Biochemist: What surface does this nanobody cover on its target, a thioredoxin-like fold domain-containing protein from unclassified Gammaproteobacteria?

Target: MHIRFVKKIKADGNPCRKCIEVEQRLKDAGLLSRIDQIVIADETDLQSEGMRLAREYKVETAPFFIVENDAGETMVYTIFLKFLKEVLQPELTQKHHVSS

Starting nanobody: EVQLQASGGGFVQPGGSLRLSCAASGYSDSDFPVGWFRQAPGKEREFVSAISDSSSSSTYYADSVKGRFTISRDNSKNTVYLQMNSLRAEDTATYYCAPVIITPARIVPVTLDYWGQGTQVTVSS

Modelled complex:
Amino acid sequence: MHIRFVKKIKADGNPCRKCIEVEQRLKDAGLLSRIDQIVIADETDLQSEGMRLAREYKVETAPFFIVENDAGETMVYTIFLKFLKEVLQPELTQKHHVSS
Amino acid sequence: EVQLQASGGGFVQPGGSLRLSCAASGYSDSDFPVGWFRQAPGKEREFVSAISDSSSSSTYYADSVKGRFTISRDNSKNTVYLQMNSLRAEDTATYYCAPVIITPARIVPVTLDYWGQGTQVTVSS
């Protein structure tokens, strides 16, 4: 499984607020290491890799996740809760629950 | 994004009981982990309780509420409940519910920007 996290930098040079929040939640949960690649969609550079991916997958929002399974199938997630439920949570439920 | 609405707060005497509700809308599938958090004036928001999705049936409680609060889920109504018994003045707060990430090490709210208005619980002597 290969997970790309696409973050946007807006035309005014500021990071997108939703992107900051989602990244912080992944960090708070200790899940940022589960992201294989962070990709930047720079609105001032339409050739930036993230902008090219957004056009390829017809995504109009940020952030989003591109998930490739071992069979080569690609899923695109624009809703963070759905990404968590379908991609990350299944592996988390296979772990032993440890007393904190 | 899923929309969660907390309700059921009120005024109660010490030793009393309340049941809070956290209702989900915006998605057809509401079976995800949900947590309760609370915030008293001038204090940081703190974890109260969480319930996993239906596949594991796990429940979690902050030490300060264990034995007094019970979390439960009714997926047919897309609702999570928090039964609060033996209430104390220290339980006075605004209560919020949010989707959570549950890992072996921690329980983290998913809420990005907006926690909603919450529901006020006031325990007066």

Structural biologist: It covers helices bearing the target's charged E21, R25, D28 and K85 and hydrophobic F80, L81 and L84, plus the loop around L92. Numbering is sequential along each chain, not antibody-specific. All structures and binding effects here are computed, not measured.

Biochemist: What do S55R in CDR2 and T103L in CDR3 do?

Structural biologist: This mutant underperforms in silico. Originally S55 makes no lasting contact and T103 rests against the target's L92. The mutant cannot be placed reliably, so the cause is unclear.

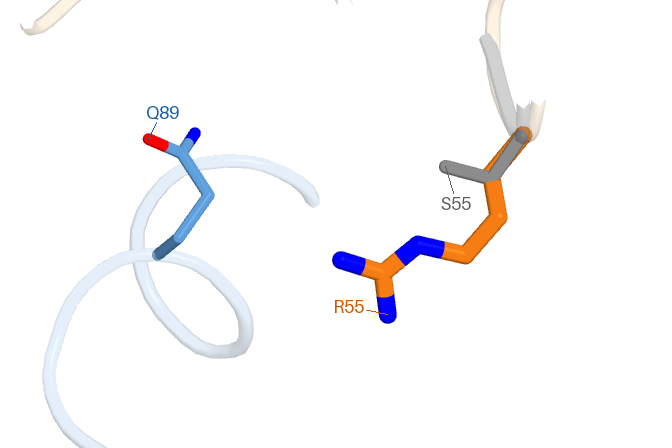
S55R near target Q89, overlaid on the earlier pose, with the old side chain gray, the new orange and target residues blue. Dashes in these pictures mark polar contacts in a single prediction; the text goes by what most predictions agree on, which may be fewer bonds.

Biochemist: And I102S with T111S, both in CDR3?

Structural biologist: Predicted binding is improved, making this the current lead. I102 only grazes target L92, whereas S102 hydrogen-bonds to the backbone of T93. S111 trades threonine's faint touch on target R25 for a hydrogen bond to K18. Small hydroxyl groups seem to suit these polar partners, though the pose also shifts, bringing binder P33 and Y60 onto target L92.

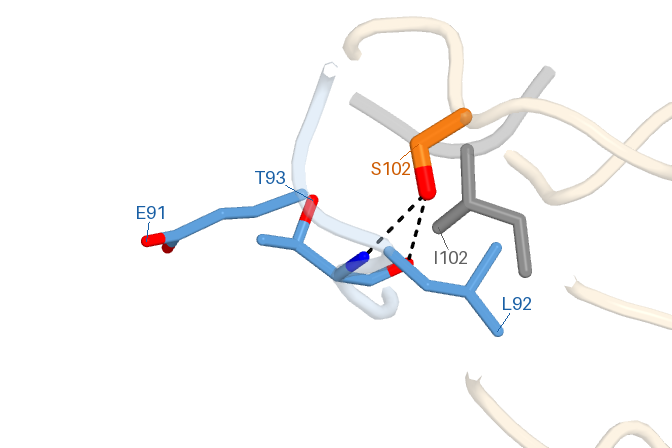
I102S beside target E91, L92 and T93.

Biochemist: How about I101V and D113F in CDR3?

Structural biologist: They are expected to reduce affinity sharply. I101 nestles among target R25, A29, L84 and P90, and valine may be too short there. Phenylalanine removes D113's unfavorable charge near target E21, but with no dependable pose, neither effect can be judged separately.

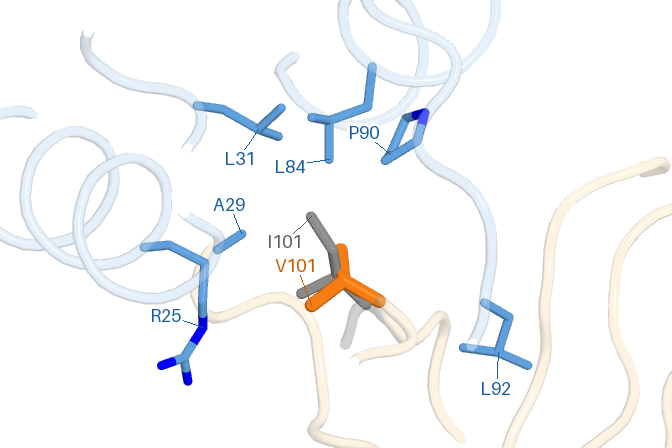
I101V overlaid on the earlier pose, among target R25, A29, L31, L84, P90 and L92.

Biochemist: Suppose S55R accompanies R106K in CDR3?

Structural biologist: That is predicted to be advantageous, and both join the current lead. Unlike serine, R55 reaches the target loop, hydrogen-bonding to the backbone of Q89 and P90. Position 106 makes no persistent contact either way, so R55 is the likelier contributor. Its earlier setback involved a different partner substitution and background.

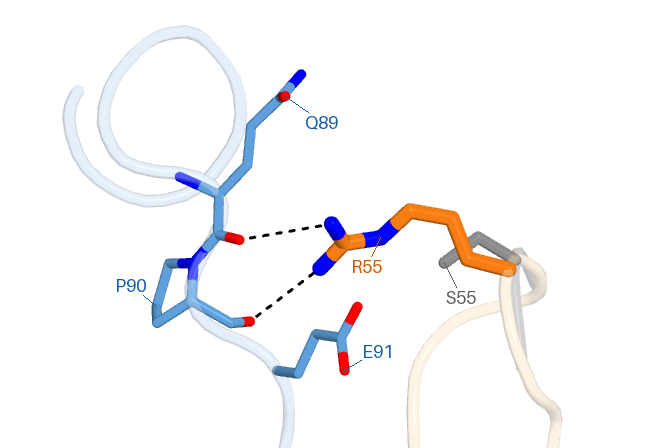
S55R with target Q89, P90 and E91.

Biochemist: What happens with A105E and I107G in CDR3?

Structural biologist: The mutant is expected to be a much weaker binder, with no trustworthy pose. A105 brushes target H96 and H97, while I107 lies against L92 and Q94. Glycine removes that greasy side chain and may loosen CDR3, although the added charge could also matter.

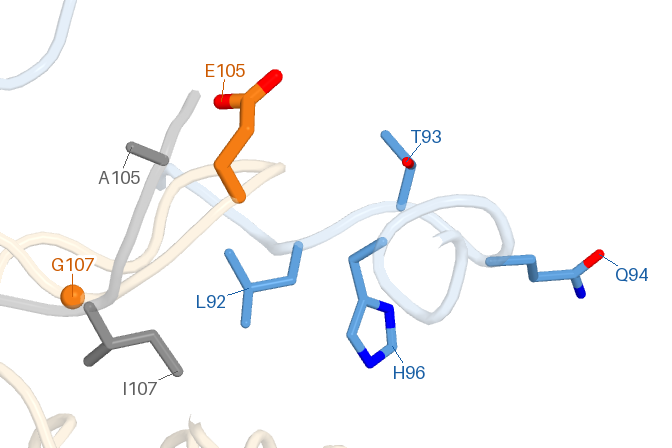
I107G and A105E near target L92, T93, Q94 and H96.

Biochemist: And R55Y with S102Q?

Structural biologist: Predicted binding is greatly reduced. Q102 preserves the hydrogen bond to target T93 and reaches H96, but Y55 loses arginine's hold on Q89 and P90. That loss seems the likelier cause, since arginine offers a flexible reach and several donors for backbone carbonyls.

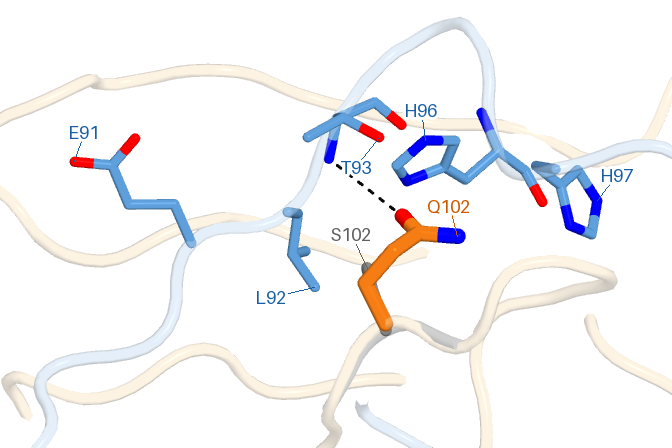
S102Q alongside target E91, L92, T93, H96 and H97.

Biochemist: In CDR1, what about D29V and F32V?

Structural biologist: They are predicted to be severely damaging. V32 still meets target L81 and adds K85, but V29 cannot form aspartate's salt bridge with K85, and binder Y27 leaves target K82. Extra nonpolar contact apparently does not replace the charge pair.

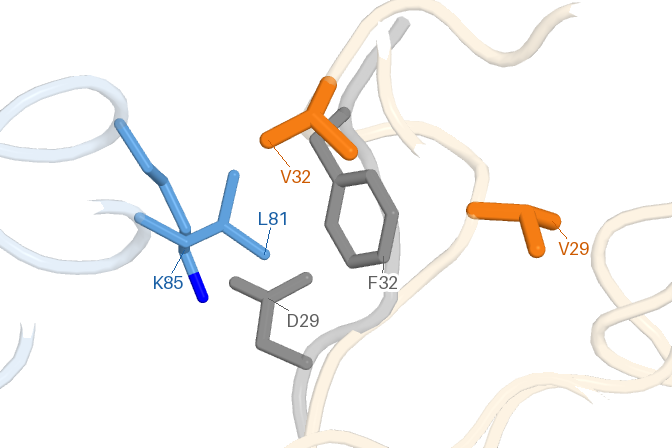
F32V and D29V facing target L81 and K85.

Biochemist: What if R55S and S102I restore the starting residues?

Structural biologist: This underperforms badly in silico. The hydrogen bonds to the target backbone at Q89, P90 and T93 vanish, I102 merely skims the loop, and the pose shifts. That supports the value of R55 and S102 as a pair.

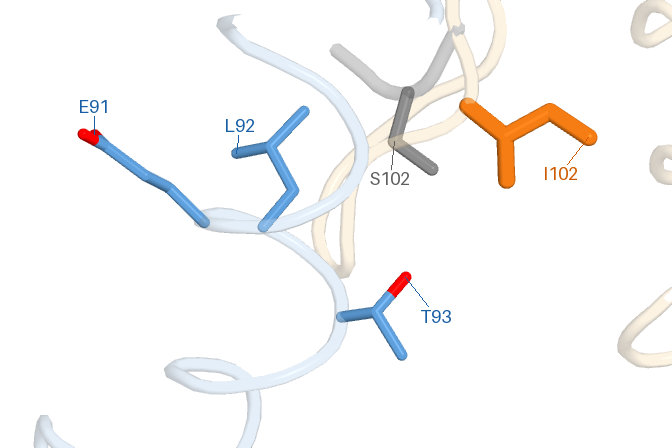
S102I next to target E91, L92 and T93.

Biochemist: And I101K with V110Y in CDR3?

Structural biologist: Expect a far weaker binder; no convincing pose emerges. I101 fills a largely nonpolar site, and V110 sits against target F80 and L84. Lysine probably buries a charge, and tyrosine may crowd its neighbors.

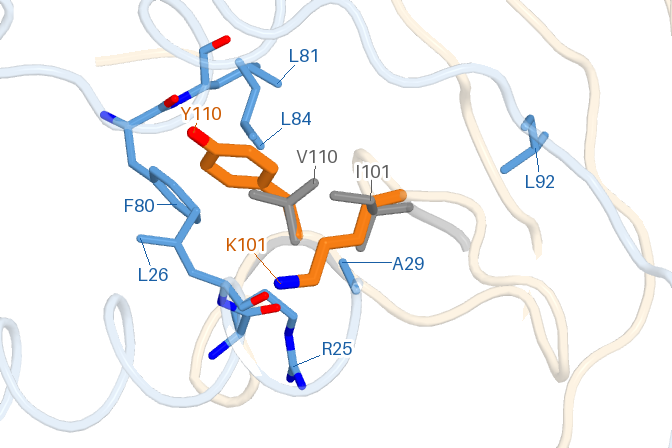
I101K and V110Y overlaid on the earlier pose, with target R25, L26, A29, F80, L81, L84 and L92.

Biochemist: How does F32N fare with Y114W in CDR3?

Structural biologist: The pair is expected to reduce affinity. N32 stays against target L81, and W114 reaches it where tyrosine makes no stable contact, but binder I101 loses target R25. A polar amide plausibly covers leucine less well than phenylalanine does.

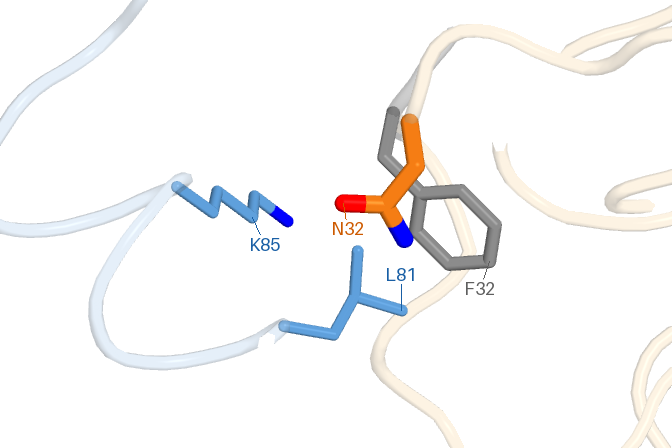
F32N near target L81 and K85.

Biochemist: What about T103S and L112W in CDR3?

Structural biologist: Predicted binding is reduced. S103 keeps threonine's contact with target D28. W112 retains the backbone hydrogen bond to target E21 and spreads onto R25, while binder I101 loses R25. The large ring may intrude on that packing.

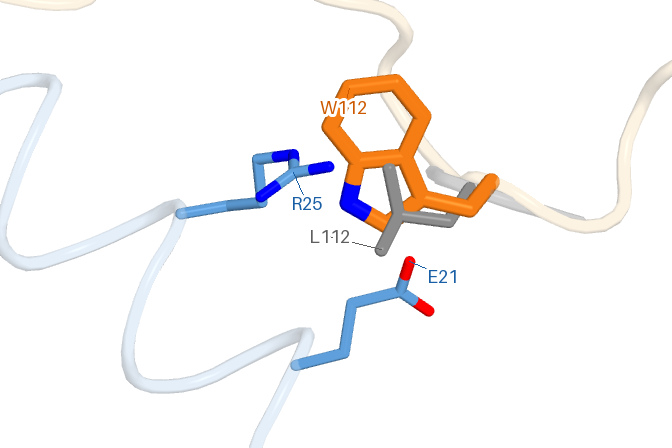
L112W beside target E21 and R25.

Biochemist: And Y27A in CDR1 with P109V in CDR3?

Structural biologist: This is predicted to be very damaging. Alanine gives up tyrosine's packing along target K82 and K85, and V109 loses proline's backbone hydrogen bond to R25, perhaps because proline helps shape CDR3. The pose shifts, and binder R55 loses its bond to target Q89.

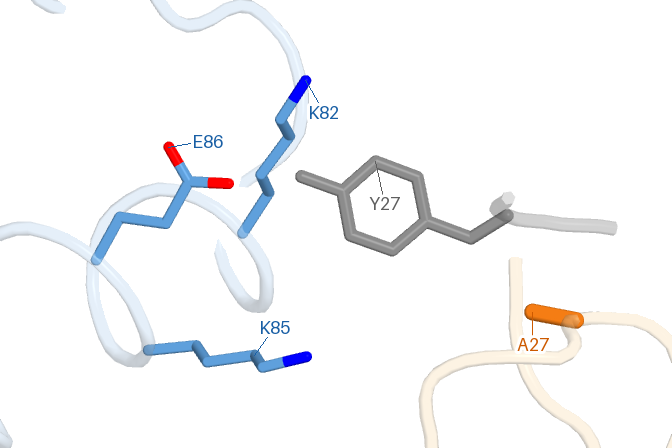
Y27A with target K82, K85 and E86.

Biochemist: What of Y27I with D31R in CDR1?

Structural biologist: The mutant underperforms in silico. I27 still lies along target K82 and K85, and position 31 hardly meets K85 either way. Binder F32 gains packing while D29, S52 and R55 lose some. Arginine near the target's lysines may be unfavorable, but the contacts don't settle it.

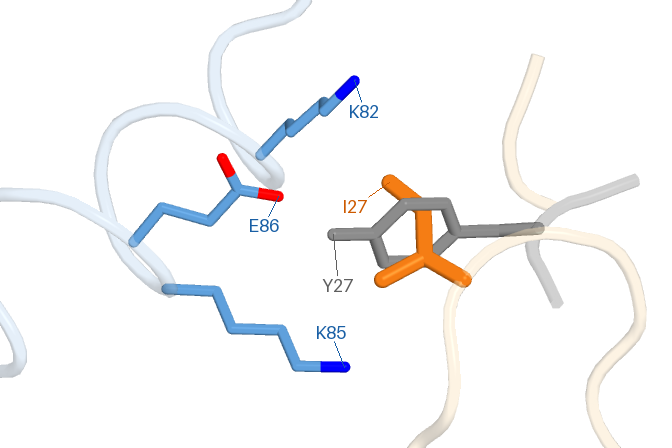
Y27I against target K82, K85 and E86.

Biochemist: And A50G with R55F in CDR2?

Structural biologist: Affinity is expected to drop steeply, and the pose is uncertain. A50 scarcely reaches target L92, while phenylalanine cannot donate R55's hydrogen bonds to Q89 and P90. That fits the tyrosine and serine results, though glycine could also destabilize the nanobody.

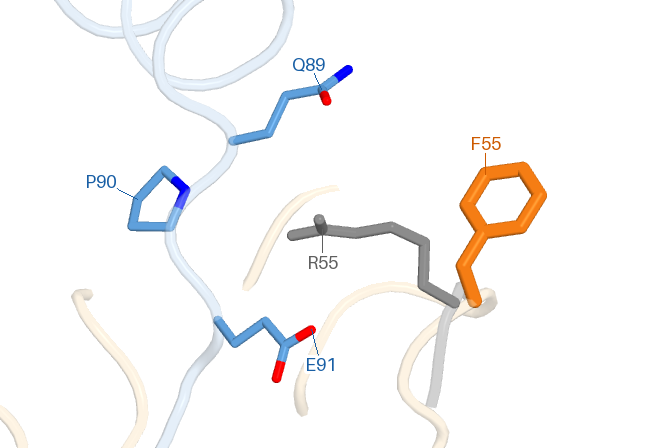
R55F overlaid on the earlier pose, near target Q89, P90 and E91.

Biochemist: What does T103L do alongside L112S?

Structural biologist: This outperforms in silico and becomes the current lead. L103 extends threonine's contact with target D28 to A29. S112 keeps the backbone hydrogen bond to target E21 and replaces leucine's packing with a side-chain hydrogen bond, a plausible better match for a carboxylate. Either could contribute. Position 103 faced target L92 when T103L first appeared, so its setting now differs.

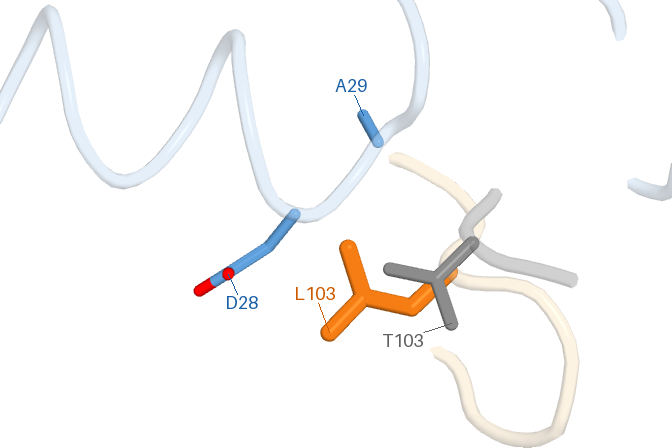
T103L beside target D28 and A29.

Biochemist: How about D31A and D113Y?

Structural biologist: Predicted binding is drastically reduced, leaving no reliable pose. D31 bonds to target K85 through its backbone, which alanine could keep. D113 now forms a salt bridge with target K18, which tyrosine cannot. Both aromatic replacements at 113 accompany large predicted losses, suggesting the acid is useful despite nearby target E21.

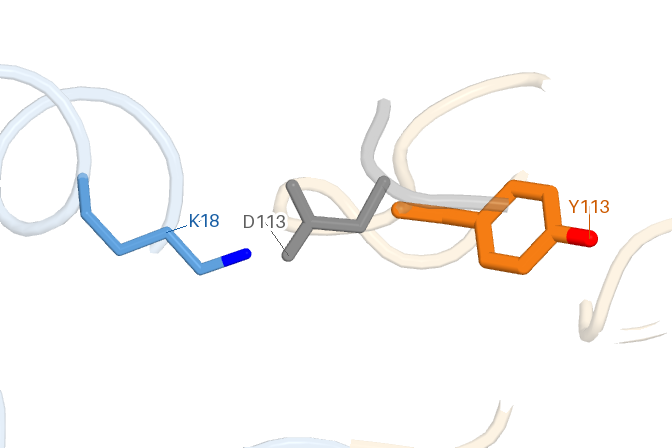
D113Y overlaid on the earlier pose, near target K18.

Biochemist: And I51T in CDR2 with V110I?

Structural biologist: That is expected to be a weaker binder. Position 51 remains marginal to target L92, and I110 keeps valine's contacts with R25, F80, L81 and L84. Only binder F32's packing against target K85 disappears, so the contacts explain little.

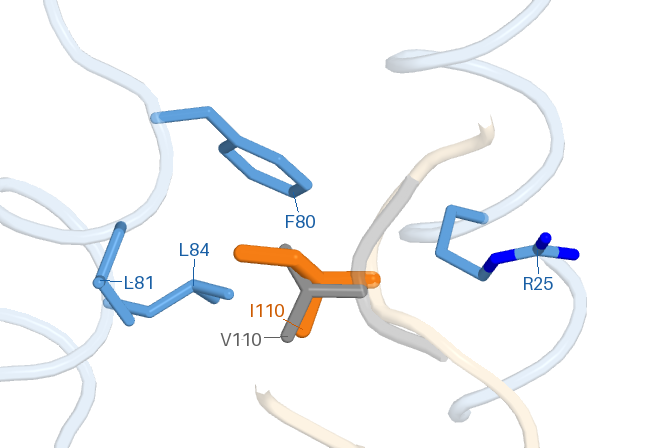
V110I among target R25, F80, L81 and L84.

Biochemist: Which design comes out best overall?

Structural biologist: The one carrying S55R, I102S, T103L, R106K, T111S and L112S. It has a confidently modelled interface and is expected to be a much stronger binder than the start.

Final nanobody: EVQLQASGGGFVQPGGSLRLSCAASGYSDSDFPVGWFRQAPGKEREFVSAISDSRSSSTYYADSVKGRFTISRDNSKNTVYLQMNSLRAEDTATYYCAPVISLPAKIVPVSSDYWGQGTQVTVSS

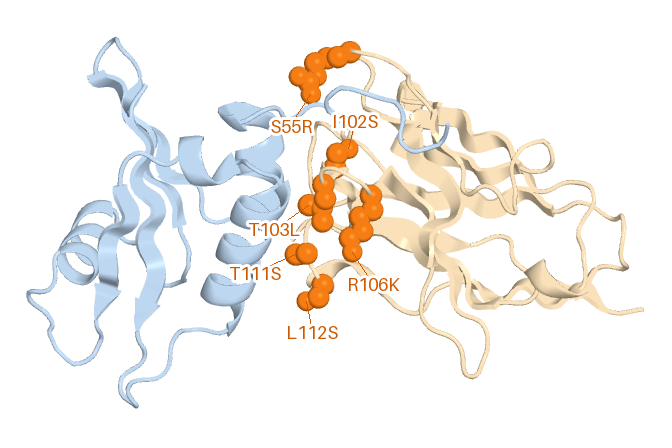
The final complex, with the target pale blue, the binder pale orange and side chains differing from the start as orange spheres.

Biochemist: So what does this target want from a binder?

Structural biologist: Bearing in mind that substitutions come in pairs, the predictions favor a fitted hydrophobic center: binder I101 between target A29, L84 and P90, V110 against F80, L81 and L84, and F32 on L81. Binder L103 covers target A29, I107 covers L92, and Y27 lies along K82 and K85.

Around that, they favor matched polar groups. Binder R55 and S102 bond to the target loop's backbone, S111 and S112 to K18 and E21, and the acids D29 and D113 pair with K85 and K18. Binder P109 presents its backbone to target R25.

They argue against shrinking or charging binder position 101, enlarging 110, adding bulk at 112, stripping the side chains from 27 or 107, removing the acids at 29 or 113, and replacing R55 with an aromatic or short residue.